The target is dual specificity tyrosine-phosphorylation-regulated kinase 2-like, from lampreys (Petromyzontidae).

Target sequence: MAKELQGRASDERYGVIRVLDTFQFRGHNCLVVELLKRSLKDVVRKGSAGRIYPRRLREYTGAILDFLLYAKGRGVVHADIKPDNILLTADGKVRVNDFGCSFYLKYKTQTVGGTLPYMAPELLLGYRVTCAVDMWALGCTVAELATGKVLFNSQTYKDHLHRCIEMGSETPDDA

Starting nanobody, numbered sequentially along the chain: DVQLQASGGGSVQAGGSLRLSCVASQNIDDFASMGWYRQVPGSQRERVALIYDEYTEYAGSVEGRFTISRDNAKNSIYLQMNNLKPEDSAVYYCRAIDYPYYWGQGTQVTVSS

All structures and outcomes here are computed predictions, not measurements.

## Design 1: F31E and D98S

The binder's F31, in CDR1, only grazes target K158, and D98, in CDR3, grazes target Y157. How much do the swaps F31E and D98S matter?

Predicted binding is sharply reduced, and the starting design stays. With no reliable pose to inspect and two swaps made together, the cause remains open.

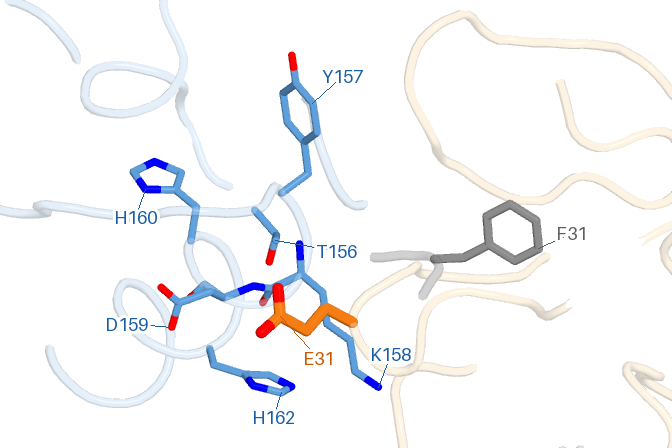
F31E laid onto the earlier pose near target Y157 and K158, with the old side chain gray, the new one orange and target residues blue. In every panel, a dashed line is a polar contact in that particular model; the discussion ignores those that don't recur across predictions.

## Design 2: L50H and D53E

In CDR2, L50 rests against target L125 and Y127, while D53 hydrogen-bonds to target H162. What follows from L50H with D53E?

The pair reduces predicted binding and is dropped. The binder cannot be placed with confidence, though polar histidine may be a poor substitute for leucine on a hydrophobic patch.

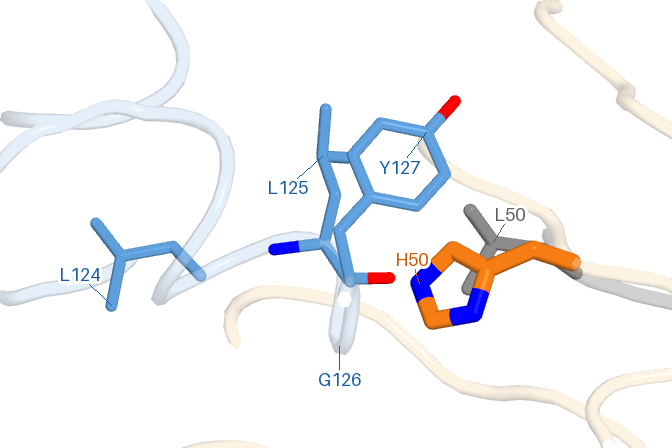
L50H beside target L125 and Y127.

## Design 3: D53E

What about D53E alone, which lengthens the partner of target H162 by one carbon?

Predicted binding is improved, making this the best design so far. E53 keeps the hydrogen bond and also lies against H162, probably thanks to its longer reach. That points to L50H as the trouble in design 2.

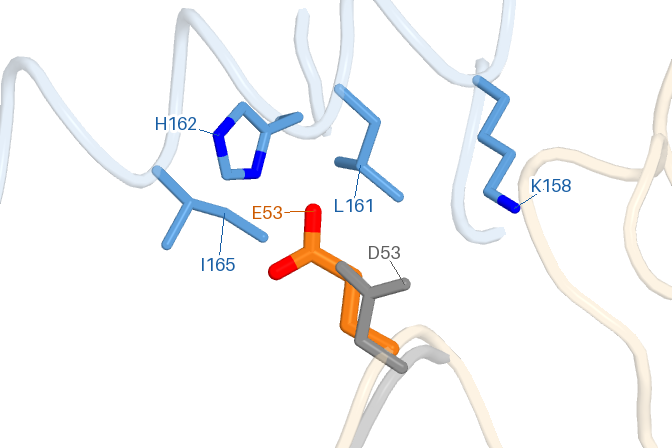
D53E with target K158 and H162.

## Design 4: L50P

Binder L50 still sits against target L125 and Y127. Proline is also nonpolar, so how does L50P fare?

It reduces predicted binding, and leucine stays. P50 scarcely reaches either target residue. Binder Y52 gains a hydrogen bond to target H162, but this apparently cannot make up for the lost packing or for proline's constraint on the backbone.

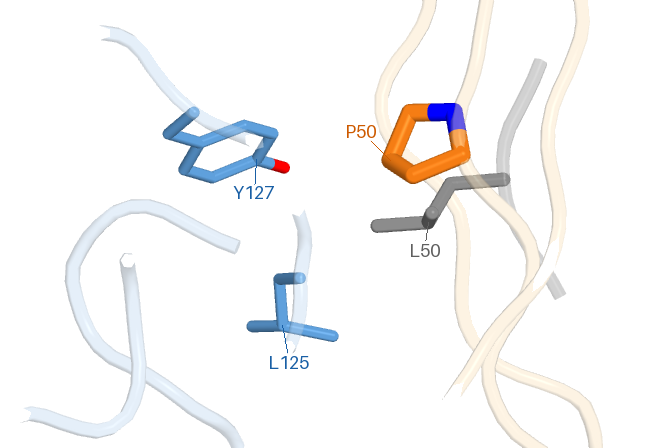
L50P next to target L125 and Y127.

## Design 5: D98G

In CDR3, D98 only brushes target Y157. What happens when D98G removes its side chain?

Predicted binding is essentially unchanged, and the swap is not kept. G98 brushes Y157 too, and binder A32 picks up contact with target L161. The aspartate seems to contribute little in this setting.

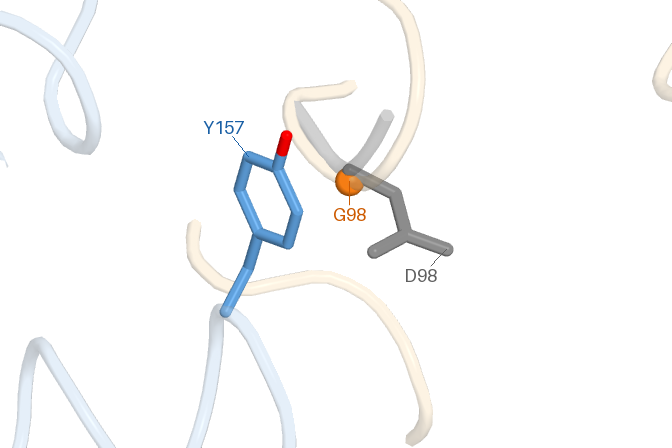
D98G near target Y157.

## Design 6: R95Y and Y101I

Also in CDR3, R95 lies against target G126 and hydrogen-bonds to its backbone, while Y101 bonds to the backbone of target L123. Where do R95Y and Y101I take us?

To improved predicted binding, so both carry forward. Y95 lies on G126 and bonds to the backbone of target L125, and I101 meets target Q110. Binder Y99 takes over the bond to L123.

Elsewhere, binder I97 shifts its packing from target L125 to G126, and binder E53 trades packing against target H162 for a salt bridge with K158. The gain may come from this wider resettling, and neither swap can claim it alone.

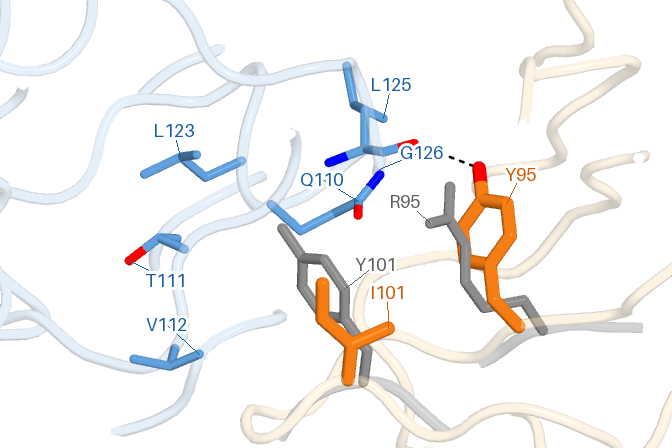
R95Y and Y101I with target Q110, L123, L125 and G126.

## Design 7: A32V, E53D, E57N and I101H

Binder A32 nestles against target Y157 and K158, and E53 pairs with that lysine. Binder E57 hydrogen-bonds to target Y127, and I101 touches target Q110. What do A32V, E53D, E57N and I101H do together?

They greatly reduce predicted binding and are discarded. No dependable pose emerges. Altering contacts in all three loops may be more than the interface can absorb.

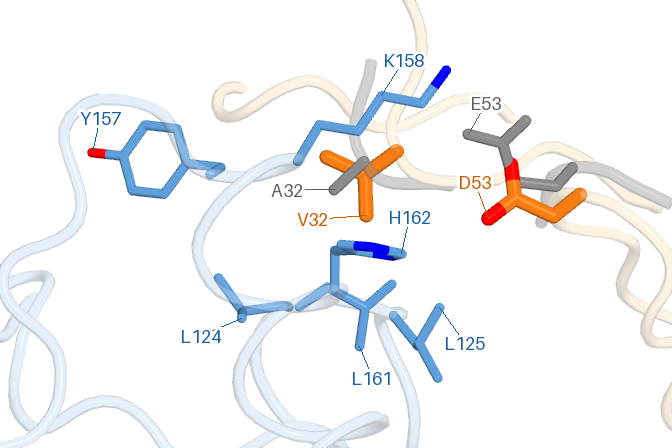
A32V and E53D near target Y157, K158 and H162.

## Design 8: Y99P and P100S

In CDR3, Y99 contacts target T111, M119, L123, L124 and Y157, and bonds to the L123 backbone. Its neighbour P100 has no lasting target contact. What if Y99P and P100S move the proline back one place?

Predicted binding is reduced, so neither stays. P99 rests on target V112 and Y157, and S100 skims V112. Either the lost tyrosine contacts or a changed loop shape could be responsible.

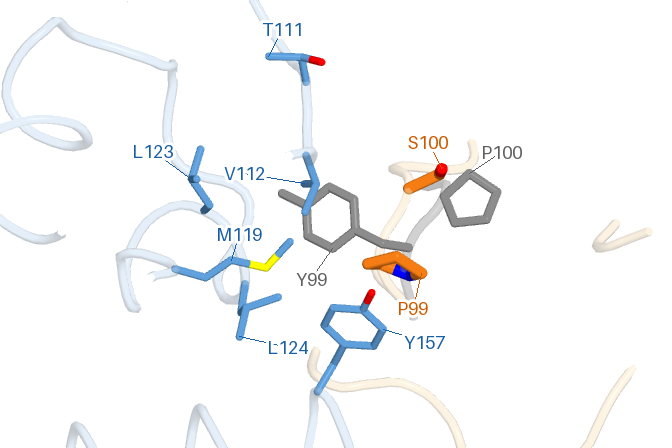
Y99P and P100S with target V112, L123 and Y157.

## Design 9: D29S, F31P, S33P and Y99R

In CDR1, D29 holds target K158 by a salt bridge and a backbone hydrogen bond, and F31 grazes it. Binder S33 bonds to the backbone of target L124 and touches L125, while Y99 covers the target patch around M119 and Y157. How do D29S, F31P, S33P and Y99R turn out?

Predicted binding is heavily reduced, and the set is rejected. There is no trustworthy pose, but plausible causes include lost polar contacts, prolines distorting CDR1, and a charge on a largely nonpolar patch.

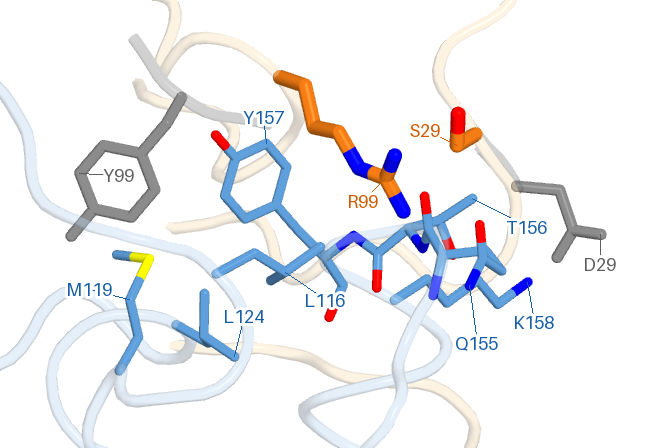
D29S and Y99R laid onto the earlier pose near target M119, Y157 and K158.

## Design 10: E53D and Y99P

Binder E53 pairs with target K158, and Y99 spans the target surface around L123 and Y157. With P100 left in place, what comes of E53D and Y99P?

Predicted binding is about unchanged, and design 6 remains the best design so far. D53 keeps the salt bridge and both touches and hydrogen-bonds to target H162. P99 fits against target V112, M119, L124 and Y157. Its small nonpolar ring may stand in for tyrosine, although the swaps could also offset each other.

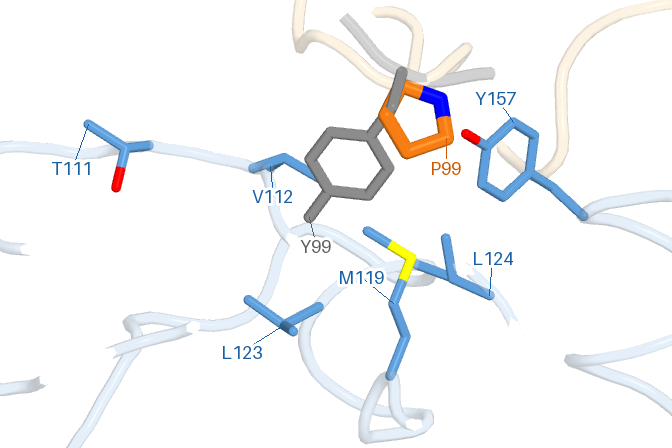
Y99P among target V112, M119, L124 and Y157.

## Design 11: L50R, Y55R, E57L and Y99R

In CDR2, L50 lies against target L125 and Y127, E57 bonds to Y127, and Y55 makes no stable contact. In CDR3, Y99 occupies the patch around target L124. What is the effect of L50R, Y55R, E57L and Y99R?

A large reduction in predicted binding rules them out. The pose is uncertain, but burying arginines against hydrophobic surfaces is likely to be costly, and leucine cannot supply the glutamate's hydrogen bond.

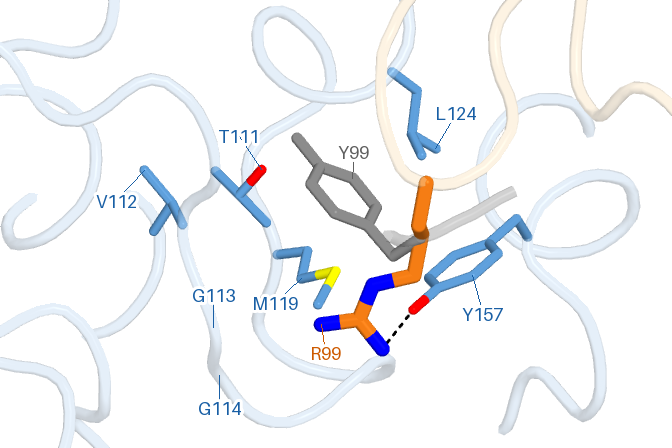
Y99R near target V112, M119, L124 and Y157.

## Design 12: F31N and Y95K

Binder F31 lightly touches target K158, while Y95 rests on target G126 and bonds to the L125 backbone. What happens when F31N and Y95K replace both rings?

Predicted binding is strongly reduced, with no reliable pose, and both rings stay. Lysine may fail to reproduce the tyrosine's fit. Design 1 also lost F31, hinting that this ring supports CDR1, though neither design isolates it.

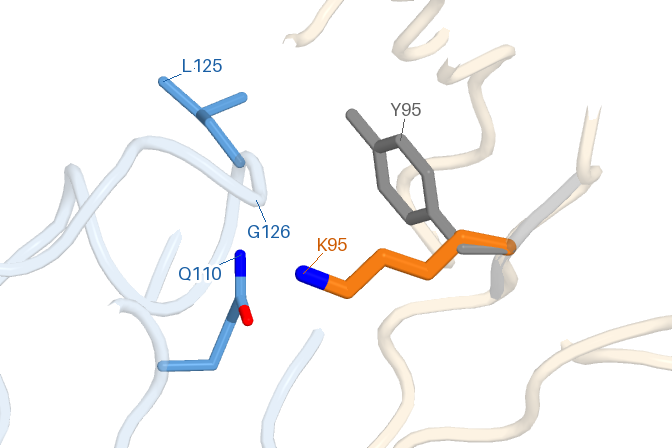
Y95K laid onto the earlier pose beside target Q110, L125 and G126.

## Design 13: D98G

Binder D98 still just brushes target Y157, but its loop now carries Y95 and I101. What does D98G do here?

This time predicted binding is reduced, and the swap is set aside. G98 skims target V112 and Y157, while binder Y99 loses its packing with target M119 and L123 and its bond to L123. Glycine's flexibility may unsettle a tyrosine that has taken on that bond since design 5.

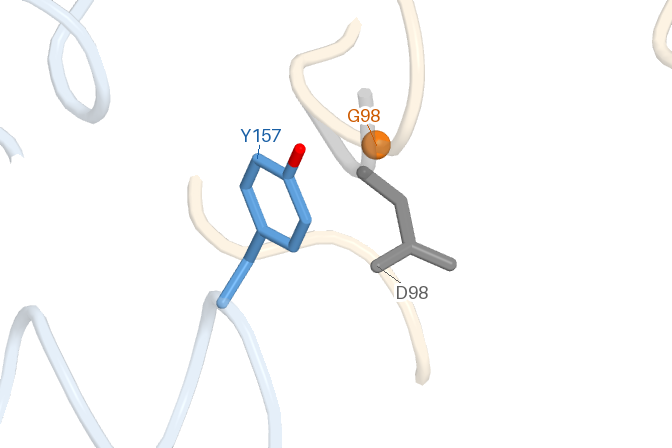
D98G beside target Y157.

## Design 14: D98L and Y99K

Binder D98 sits at the edge of target Y157, and Y99 reaches across target T111, M119, L123, L124 and Y157. How about D98L with Y99K?

Predicted binding is reduced, and the pair is dropped. L98 remains peripheral, and K99 retains only Y157. A charged, flexible chain probably covers this patch less well than a ring.

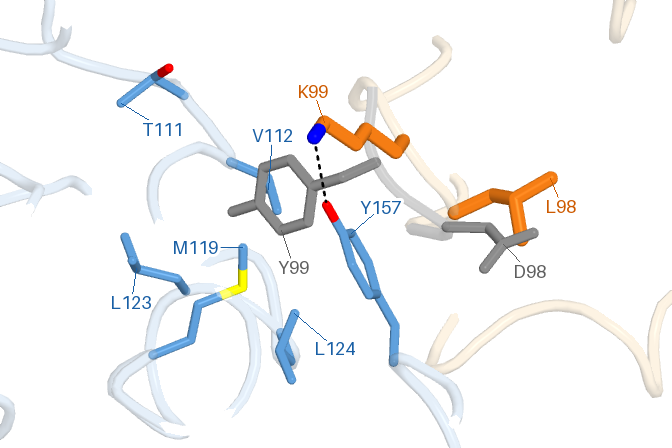
D98L and Y99K with target M119, L123, L124 and Y157.

## Design 15: A32Y, E53N, Y95N and D98W

Binder A32 contacts target Y157 and K158, E53 pairs with that lysine, and D98 grazes that tyrosine. Binder Y95 engages target L125 and G126. What should we expect from A32Y, E53N, Y95N and D98W?

Predicted binding is greatly reduced, so none is kept. Without a confident placement, we can only suspect crowding by the large rings, loss of the salt bridge, or poorer coverage of G126.

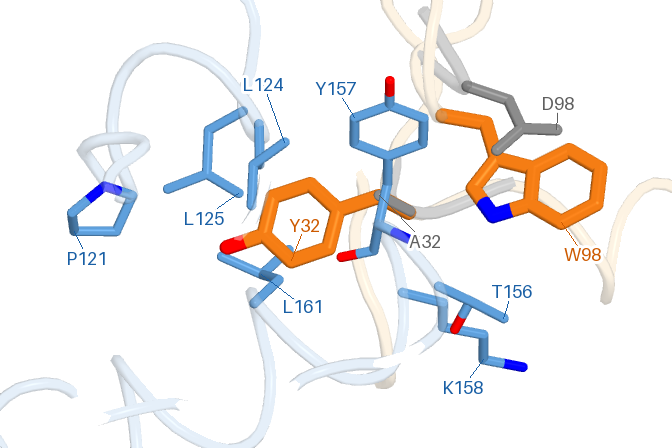
A32Y and D98W laid onto the earlier pose near target L124, Y157 and K158.

## Design 16: F31V and L50F

Binder F31 skims target K158, and L50 sits against target L125 and Y127. F31V and L50F keep both positions hydrophobic, so does size matter?

Predicted binding is sharply reduced, and both are rejected. The new residues keep the same partners, but binder D29 loses its salt bridge to target K158, Y99 loses its bond to target L123, and I97 slips from target G126 to L125. The changed shapes seem to disturb contacts at a distance.

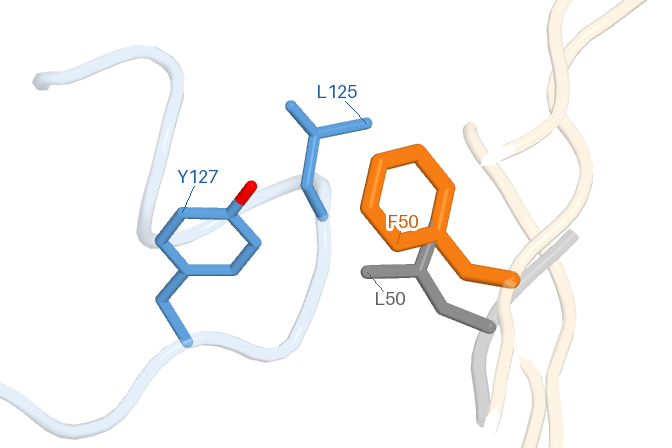
L50F against target L125 and Y127.

## Design 17: P100S

In CDR3, P100 has no persistent contact with the target. Does P100S alone make a difference?

It reduces predicted binding, so proline stays. S100 makes no steady contact either, yet binder I97 loses target G126, and Y99 loses target M119 and the bond to L123. Proline probably braces the loop, which would also help explain design 8.

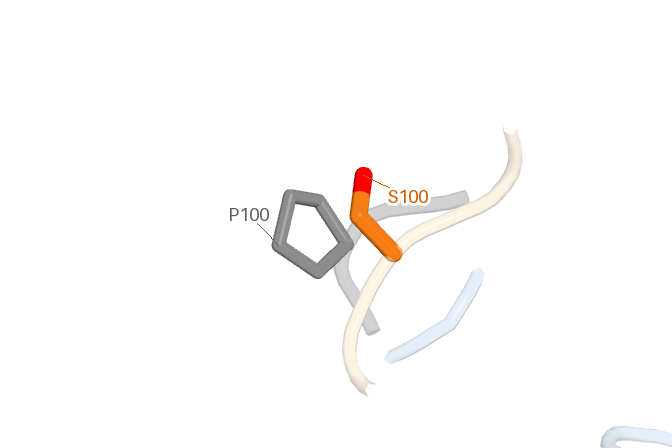
P100S, with no target residue close enough to be drawn.

## Design 18: I28V, Y55H, D98G and Y99P

Neither I28 in CDR1 nor Y55 in CDR2 steadily touches the target. Binder D98 brushes target Y157, and Y99 covers the adjoining patch and bonds to target L123. What do I28V, Y55H, D98G and Y99P give together?

Predicted binding is improved, and all are kept. V28 and H55 have no steady partners, G98 grazes Y157, and P99 lies against target V112, L124 and Y157. Binder A32 loses its contact with Y157. These contacts do not explain the gain. Glycine may help the loop accommodate consecutive prolines, but no single swap can be credited.

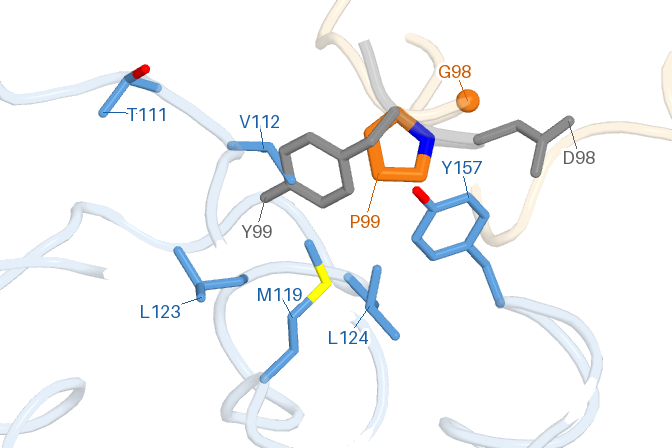
D98G and Y99P with target V112, L124 and Y157.

## What the target wants

Design 18 is the best overall, carrying I28V, D53E, Y55H, R95Y, D98G, Y99P and Y101I. Its predicted binding is greatly improved over the start, and its interface is modelled with moderate confidence.

Final sequence: DVQLQASGGGSVQAGGSLRLSCVASQNVDDFASMGWYRQVPGSQRERVALIYEEHTEYAGSVEGRFTISRDNAKNSIYLQMNNLKPEDSAVYYCYAIGPPIYWGQGTQVTVSS

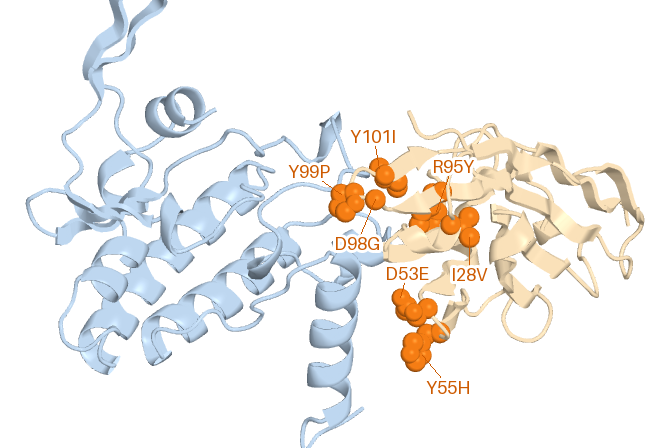
The final complex, with the target pale blue, the binder pale orange and side chains that differ from the start as orange spheres.

The predictions favor nonpolar cover for the target stretch from L124 to Y127, supplied by binder L50, Y52 and I97, with Y52 also reaching target L161 and I165. Hydroxyl-bearing S33, Y37 and Y95 on the binder hydrogen-bond to that stretch's backbone, and E57 bonds to target Y127.

They also favor acidic residues at binder positions 29 and 53, facing target K158, and a ring at 99, tyrosine or proline, against target L124 and Y157. Proline is preferred at 100, while glycine at 98 depends on the surrounding sequence.

Avoid replacing binder L50 or P100. Losing F31, enlarging A32 and putting a positive charge at 99 also accompany reduced predicted binding, although each appears only alongside other swaps.